Target, DUF7768 domain-containing protein: MSEATLAIAKLRTNKPNPNYRPLIFVVAPFTEVVKKDPVIVHKVQSYCRFVYQHGGIPICPQLYLPQFINLHHSQEFQVATFINIVLLTKCAEAWSFGKPTHDMCYFIRFAKRKNKNIRYFNNEMEAN

Starting minibinder: SLVEQFLNGELDAEEYADLAMKEVVQMIYDSGGEDEPSSEEAEILEDYKDAIYDAVIIYKLAIFPGFDAKESAANLRAAVEQTTANYKKALQ

Predicted starting complex, target first:
């Protein structure tokens, strides 16, 4: 049984709603997504699908915020960063994909300080 | 530093929090920054910065219609004072 399947089963324990899907924050390279690198964007989208396929609700603001937030404007970038932090605090746990980049390391430390479980997967979505 | 300006009264809580949030963004996305601390002192400094910026984030999360601005500012000041004292003790 995969690490992802076990993690979701644990989060569903004692939940009365049989359709419950936990919110899972996707930790992935934010800076490279902002640069709109198609390879990285596609990869991050596949991480979100992986969460969905295993019974979670993927939370990945870095995929949609650039559609309406100008990340090249300093004040809007600050708001985008704050939105990521707020949404992370509301998730049941965080799932980290690939080798952590500098920005990913901050979000991992933040999740740990907020006592959220963190699951680690490589960029092929295999448990580390 | 911004912490010193805040604690000295040169910046009020709102001014400090706005400027400190810019530092949060810089810390997260500075491509020249360390991914992992290279020493015990660097780890202690990283922990200090994380705690300071968490206090700033808590302050900004509290902002909503009807929030108690004086209480929120006092909570921020107390958290920054305590965190700074803890940092100085950790360096001893």
């Amino acid at each position: 049984m995969s690490e992802a399947t076990l993690a979701i089963a644990k989060l569903r324990t004692n939940k009365p709603n049989p359709n419950y899907r936990p919110l899972i924050f996707v930790v992935a390279p934010f800076t490279e997504v902002v640069k709109k690198d198609p390879v990285i964007v596609h990869k991050v989208q596949s991480y979100c699908r992986f969460v969905y396929q295993h019974g979670g609700i993927p939370i990945c603001p870095q995929l949609y915020l650039p559609q309406f937030i100008n990340l090249h404007h300093s004040q809007e970038f600050q708001v985008a960063t704050f939105i990521n932090i707020v949404l992370l605090t509301k998730c049941a746990e965080a799932w980290s994909f690939g080798k952590p980049t500098h920005d990913m390391c901050y979000f991992i430390r933040f999740a740990k300080r907020k006592n959220k479980n963190i699951r680690y997967f490589n960029n092929e979505m295999e448990a580390n | 530093s911004l912490v010193e300006q805040f604690l000295n009264g040169e910046l009020d809580a709102e001014e400090y929090a706005d400027l400190a949030m810019k530092e949060v963004v810089q810390m997260i996305y500075d491509s020249g920054g360390e991914d992992e601390p290279s020493s015990e002192e660097a780890e202690i400094l990283e922990d200090y910065k994380d705690a300071i910026y968490d206090a700033v984030i808590i302050y900004k999360l509290a902002i909503f219609p009807g929030f108690d601005a004086k209480e929120s500012a006092a909570n921020l000041r107390a958290a920054v004072e305590q965190t700074t004292a803890n940092y100085k003790k950790a360096l001893q």

None of these binders has been made or tested; all structures and binding outcomes are computed predictions.

## Variant 1

Could I57R with L61M boost the binder's affinity for the target?

Result: No, predicted binding falls sharply. In the parent sequence, Ile57 and Leu61 on helix 3 rest against the target's Ile85 and Phe82, respectively. The variant cannot be placed reliably. A charged arginine may suit this hydrophobic patch poorly, though either mutation could be responsible.

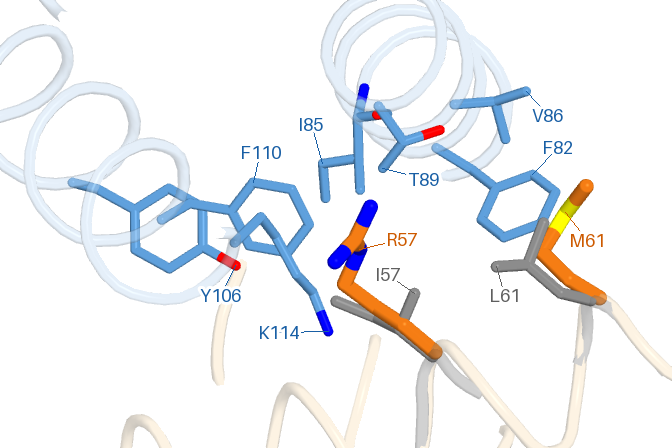
I57R and L61M overlaid on the parent's pose near target Phe82, Ile85 and Val86, with old side chains gray, new ones orange and target residues blue. Dashes in these pictures mark polar contacts in a single prediction; the text goes by what most predictions agree on, which may be fewer bonds.

## Variant 2

Is M27Q with E46Q likely to strengthen binding?

Result: No, it probably weakens it greatly. The parent's Met27, on helix 2, lies against target Tyr106 and makes a backbone hydrogen bond with His102, while Glu46 on helix 3 forms a salt bridge with target Arg109. No dependable binding mode emerges, perhaps because polar glutamine covers the tyrosine ring less well than methionine.

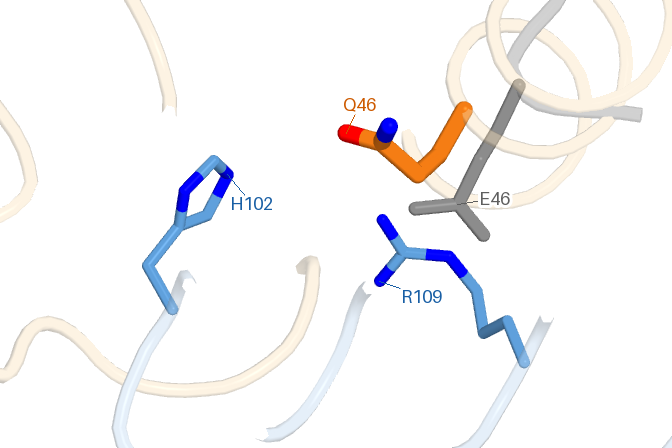
E46Q with target His102 and Arg109.

## Variant 3

Compared with the parent sequence, does the V25Q and Y29V version bind better?

Result: No, modelled binding declines steeply. On helix 2, Val25 normally meets target Phe77, Gln78 and Thr81, and Tyr29 meets target Phe30, Phe77, Thr81 and Asp103. Adding polarity and removing a large ring plausibly spoils this fit, although the variant's placement is too uncertain to tell.

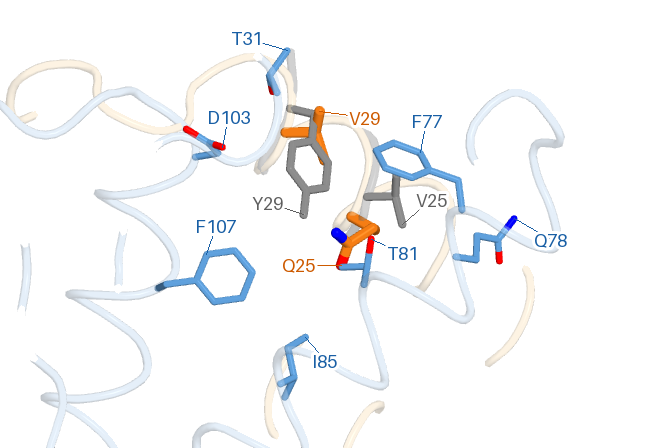
V25Q and Y29V overlaid on the parent's pose near target Phe77, Gln78, Thr81 and Asp103.

## Variant 4

Would M21Q with Y29L make a stronger or a weaker candidate?

Result: Much weaker, the prediction suggests. The parent's Met21, on helix 2, touches target Phe82. Glutamine makes that position polar, while leucine may be unable to fill the space of the binder's Tyr29. The model offers no trustworthy complex in which to check either idea.

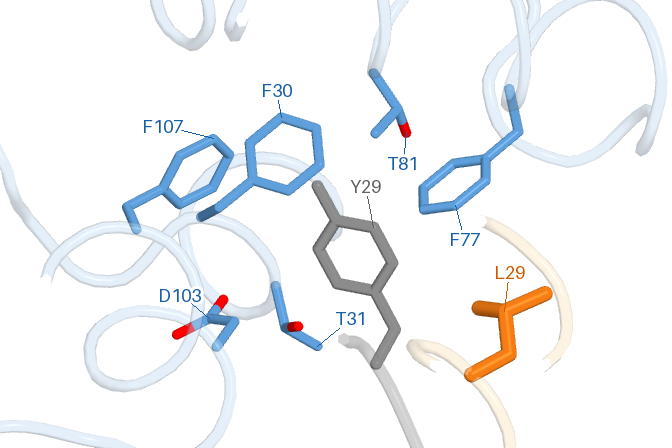
Y29L with target Phe30, Phe77, Thr81 and Asp103.

## Variant 5

Does I28V with D54T improve binding?

Result: No, it makes predicted binding far worse. In the parent, Ile28 on helix 2 sits against target Asp103 and Tyr106, and Asp54 on helix 3 pairs with the charge of target Arg113. The variant has no convincing placement; the smaller side chain at 28, the missing charge at 54, or both may be the cause.

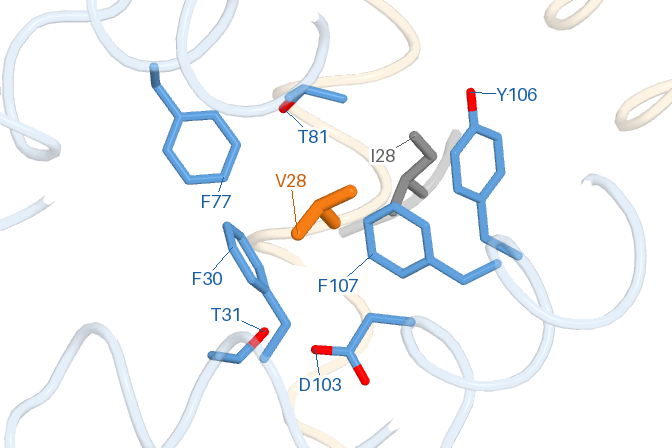
I28V with target Asp103, Tyr106 and Phe107.

## Variant 6

In which direction does binding move with M21S and V25A?

Result: Downward, with a large predicted loss. Both mutations shrink helix 2 side chains that together cover target Phe77, Gln78, Thr81 and Phe82. The bound arrangement becomes uncertain, possibly because too little hydrophobic surface remains.

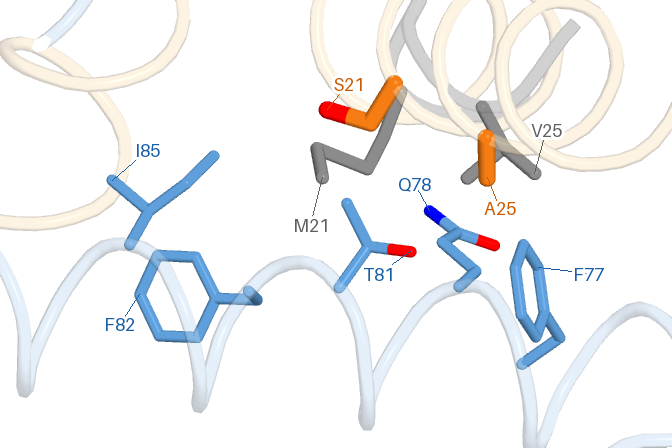
M21S and V25A with target Phe77, Gln78, Thr81 and Phe82.

## Variant 7

Could D30G with E46Q boost affinity?

Result: Yes, predicted binding rises greatly, and this variant becomes the parent sequence. Binder loop position 30 only grazes target His102, before and after. Gln46 still lies against target Arg109, without the salt bridge. Elsewhere, the binder's Met21 reaches target Thr81, Leu61 reaches target Val86, and Asp54 gains a salt bridge with target Lys114. Glycine's flexibility may let the helices settle better, but neither mutation is tested alone.

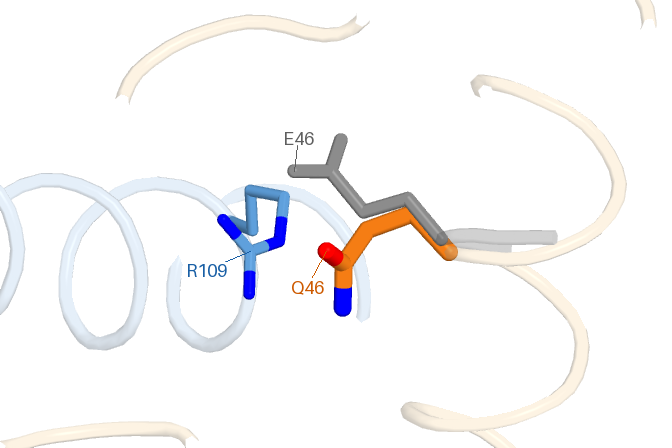
E46Q with target Arg109.

## Variant 8

Is V24L with L61E likely to strengthen binding?

Result: Yes, predicted binding improves, and both mutations join the parent sequence. On helix 2, Val24 hardly reaches target Ile85, whereas the longer Leu24 rests on target Tyr106. Glu61 keeps leucine's contacts with target Phe82 and Val86. The binder's Ile57 gains target Phe82, while its Met21 and Tyr29 lose target Thr81. Better coverage of the aromatic rings may explain the gain, though the credit belongs to the pair.

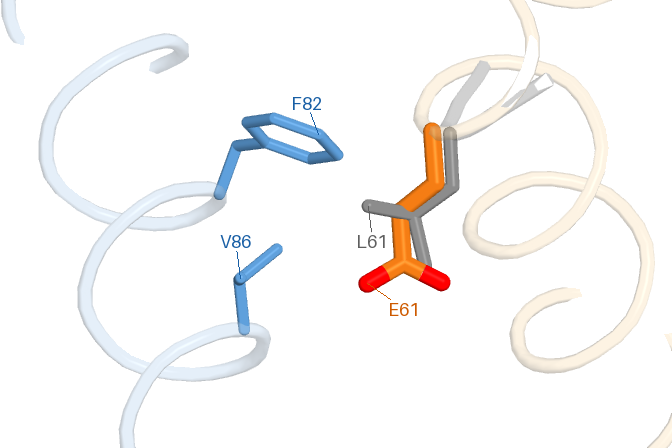
L61E with target Phe82 and Val86.

## Variant 9

Against the parent sequence, does the I57M and E61N version show improved binding?

Result: No, computed binding drops heavily. The parent's Ile57 and Glu61 together cover target Phe82, Ile85 and Val86. Methionine lacks isoleucine's branched shape and asparagine is shorter than glutamate, so the fit may loosen, but no reliable complex is available to show it.

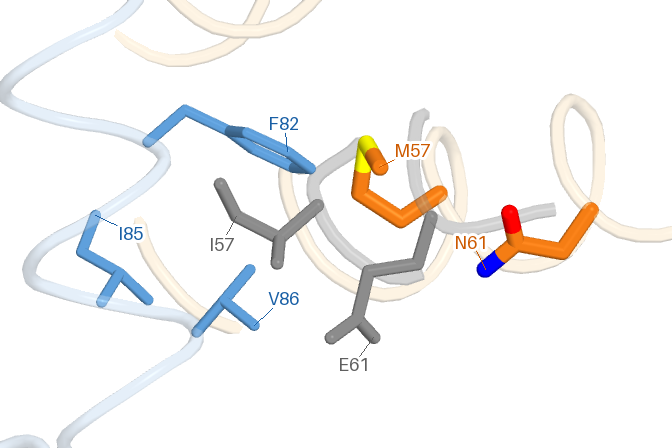
I57M and E61N overlaid on the parent's pose near target Phe82, Ile85 and Val86.

## Variant 10

Would Y29K with D50Y be a stronger or a weaker candidate?

Result: Far weaker, by prediction. Lys29 keeps target Phe77 but loses Phe30 and Asp103. On helix 3, Tyr50 trades aspartate's salt bridges with target Arg109 and Arg113 for packing against both, plus Tyr106 and Phe110. The binder's Asp54 also loses its bridge to Arg113. New polar links from binder Asp35, Glu36 and Gln46 to target Arg109 apparently cannot compensate.

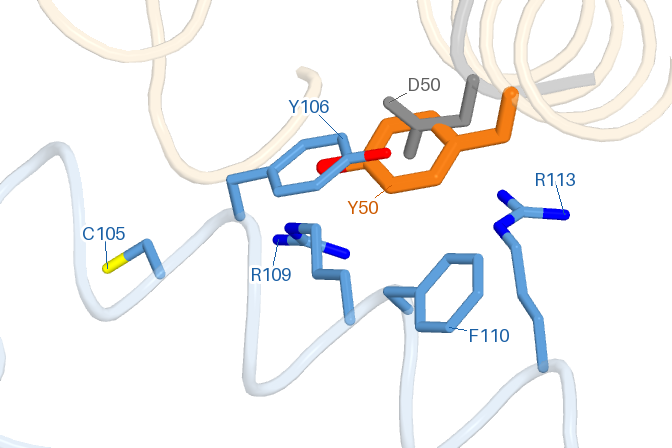
D50Y with target Tyr106, Arg109, Phe110 and Arg113.

## Variant 11

Does D50E with S72V improve binding?

Result: No, it makes modelled binding worse. Glu50 retains the salt bridges with target Arg109 and Arg113, and position 72 on helix 4 has no lasting target contact either way. The binder's Gln46 loses Arg109, while its Asp35 gains target Cys105. These small shifts do not clearly explain the decline.

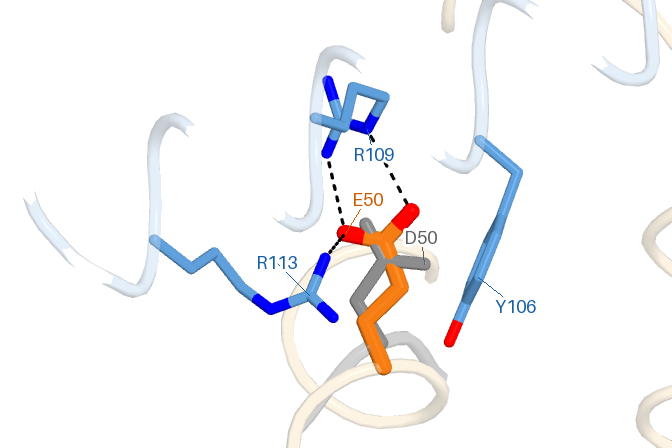
D50E with target Tyr106, Arg109 and Arg113.

## Variant 12

Which way does binding change with I28V and Y29K?

Result: Downward, as predicted binding deteriorates severely. The parent's Ile28 and Tyr29 together engage target Phe30, Phe77, Asp103 and Tyr106. Neither replacement holds a steady contact, and the binder sits differently, suggesting that this bulky pair helps anchor helix 2.

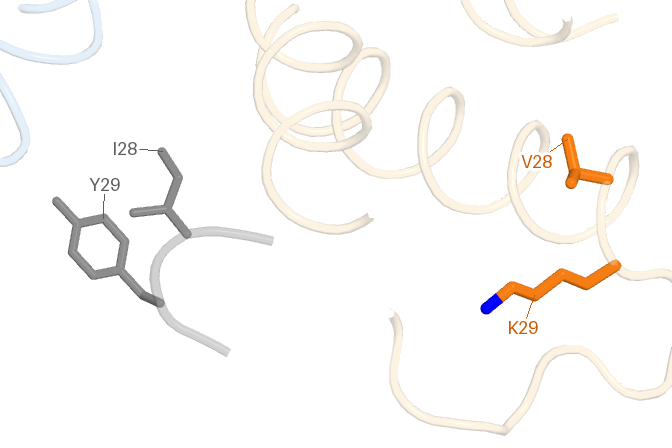
I28V and Y29K, with the parent overlaid on the variant's pose and no target residue close enough to draw.

## Variant 13

Could Y29F with K60R boost affinity?

Result: No, binding is expected to fall substantially. Phe29 keeps the ring but none of tyrosine's steady contacts. On helix 3, Lys60 lies against target Phe82, whereas Arg60 hydrogen-bonds to target Gln78; the binder's Asp54 also gains target Phe110. Tyrosine's hydroxyl may matter, though K60R could also be shifting the interface.

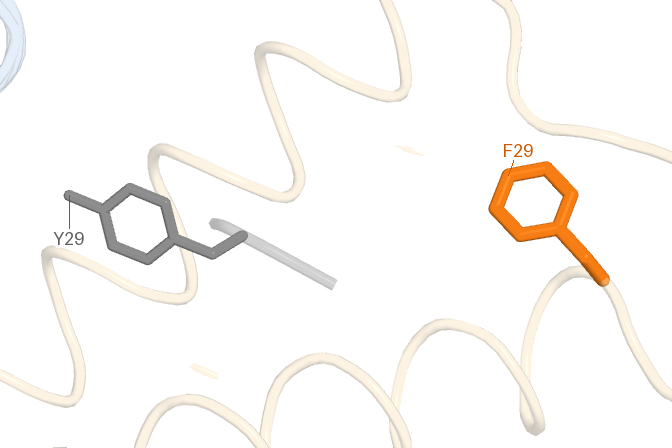
Y29F, with the parent overlaid on the variant's pose and no target residue within drawing range.

## Variant 14

Is F67E with T83V likely to strengthen binding?

Result: No, it probably weakens it. Binder positions 67, in a loop, and 83, on helix 4, make no persistent target contact before or after mutation. The contacts leave this predicted loss unexplained.

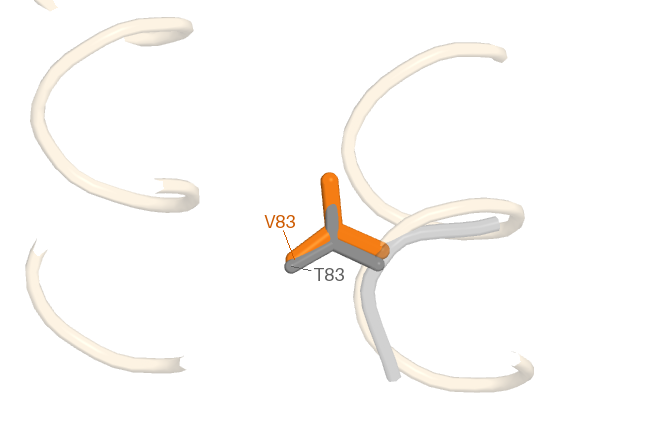
T83V, with no target residue near enough to show.

## Variant 15

Does the K22S and V25N version bind better than the parent sequence?

Result: No, predicted binding declines. Position 22 on helix 2 only brushes target Gln78 in either form. Asn25 keeps Gln78 and hydrogen-bonds to target Thr81 but loses Phe77, while the binder's Met21 gains Gln78. The new hydrogen bond may not repay the loss of valine's hydrophobic packing.

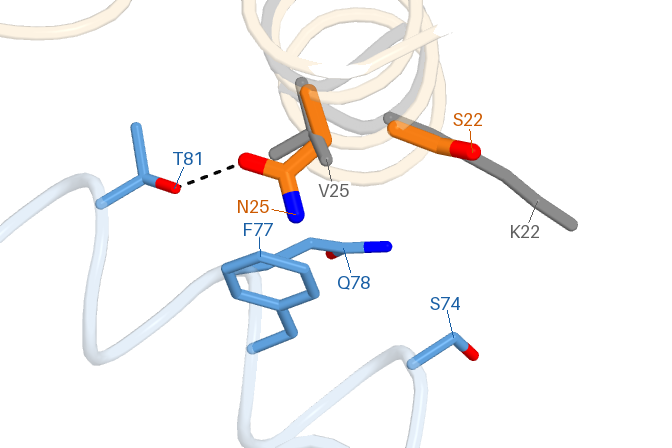
K22S and V25N with target Phe77, Gln78 and Thr81.

## Variant 16

Would D50E with F67K give a stronger or a weaker candidate?

Result: Much weaker, according to the model. The parent's Asp50 bridges target Arg109 and Arg113, while its Phe67 has no stable target contact. The variant cannot be positioned with confidence, so the cause is unclear, although variants 11 and 14 each alter one of these positions and also lose ground.

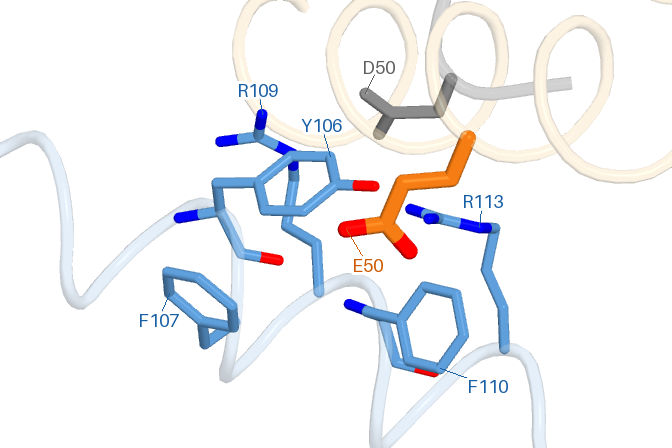
D50E overlaid on the parent's pose near target Tyr106, Arg109 and Arg113.

## Variant 17

Does E34H with D35G improve binding?

Result: No, the predicted effect is roughly neutral, so the parent sequence stays. In the binder's loop, Glu34 makes a backbone hydrogen bond with target His102, and Asp35 both touches and hydrogen-bonds to it. Their replacements scarcely reach His102, suggesting that these contacts contribute little.

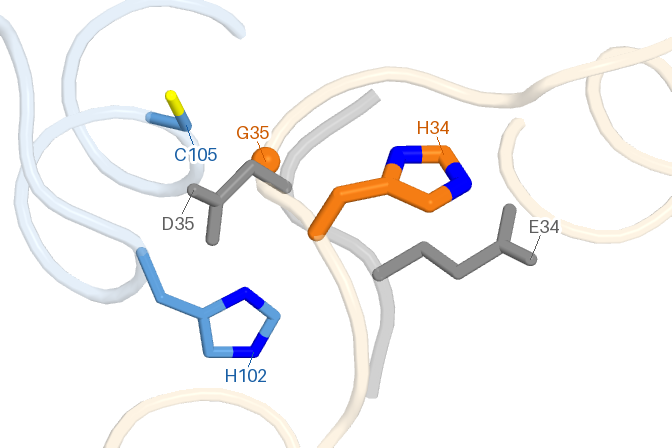
E34H and D35G with target His102 and Cys105.

## The overall best

Variant 8 ranks highest, carrying V24L, D30G, E46Q and L61E. It is predicted to bind far better than the starting minibinder, with a confidently modelled interface.

Final sequence: SLVEQFLNGELDAEEYADLAMKELVQMIYGSGGEDEPSSEEAEILQDYKDAIYDAVIIYKEAIFPGFDAKESAANLRAAVEQTTANYKKALQ

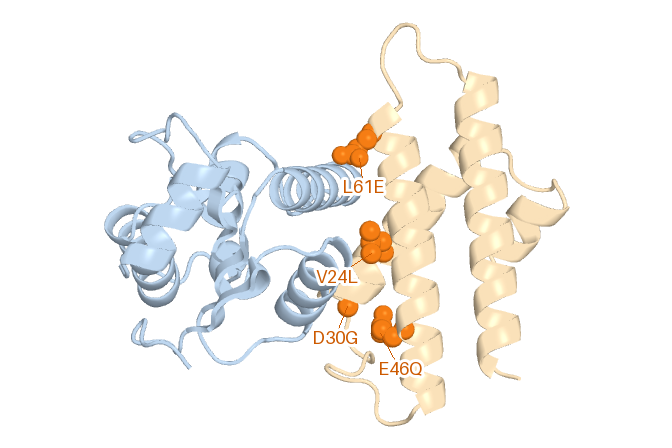
The final complex, with the target pale blue, the binder pale orange and side chains that differ from the start as orange spheres.

## What does this target want from a binder?

The predictions favor a hydrophobic face on helix 2: Leu24, Met27 and Ile28 around target Tyr106, Val25 against target Phe77, and Tyr29 against target Phe30, Phe77 and Asp103. On helix 3, they favor aspartates at 50 and 54 facing the target's basic Arg109, Arg113 and Lys114. Branched Ile57 and the long side chains of Lys60 and Glu61 cover the target's Phe82, Ile85 and Val86 patch. Glycine at binder position 30 is favored together with glutamine at 46, while loop positions 34 and 35 appear tolerant.

The predictions argue against replacing the binder's Tyr29, shrinking Ile28, making Val25 smaller or polar, or altering Asp50, Asp54 or Ile57. Because every variant carries a pair of mutations, these preferences for individual positions remain inferences.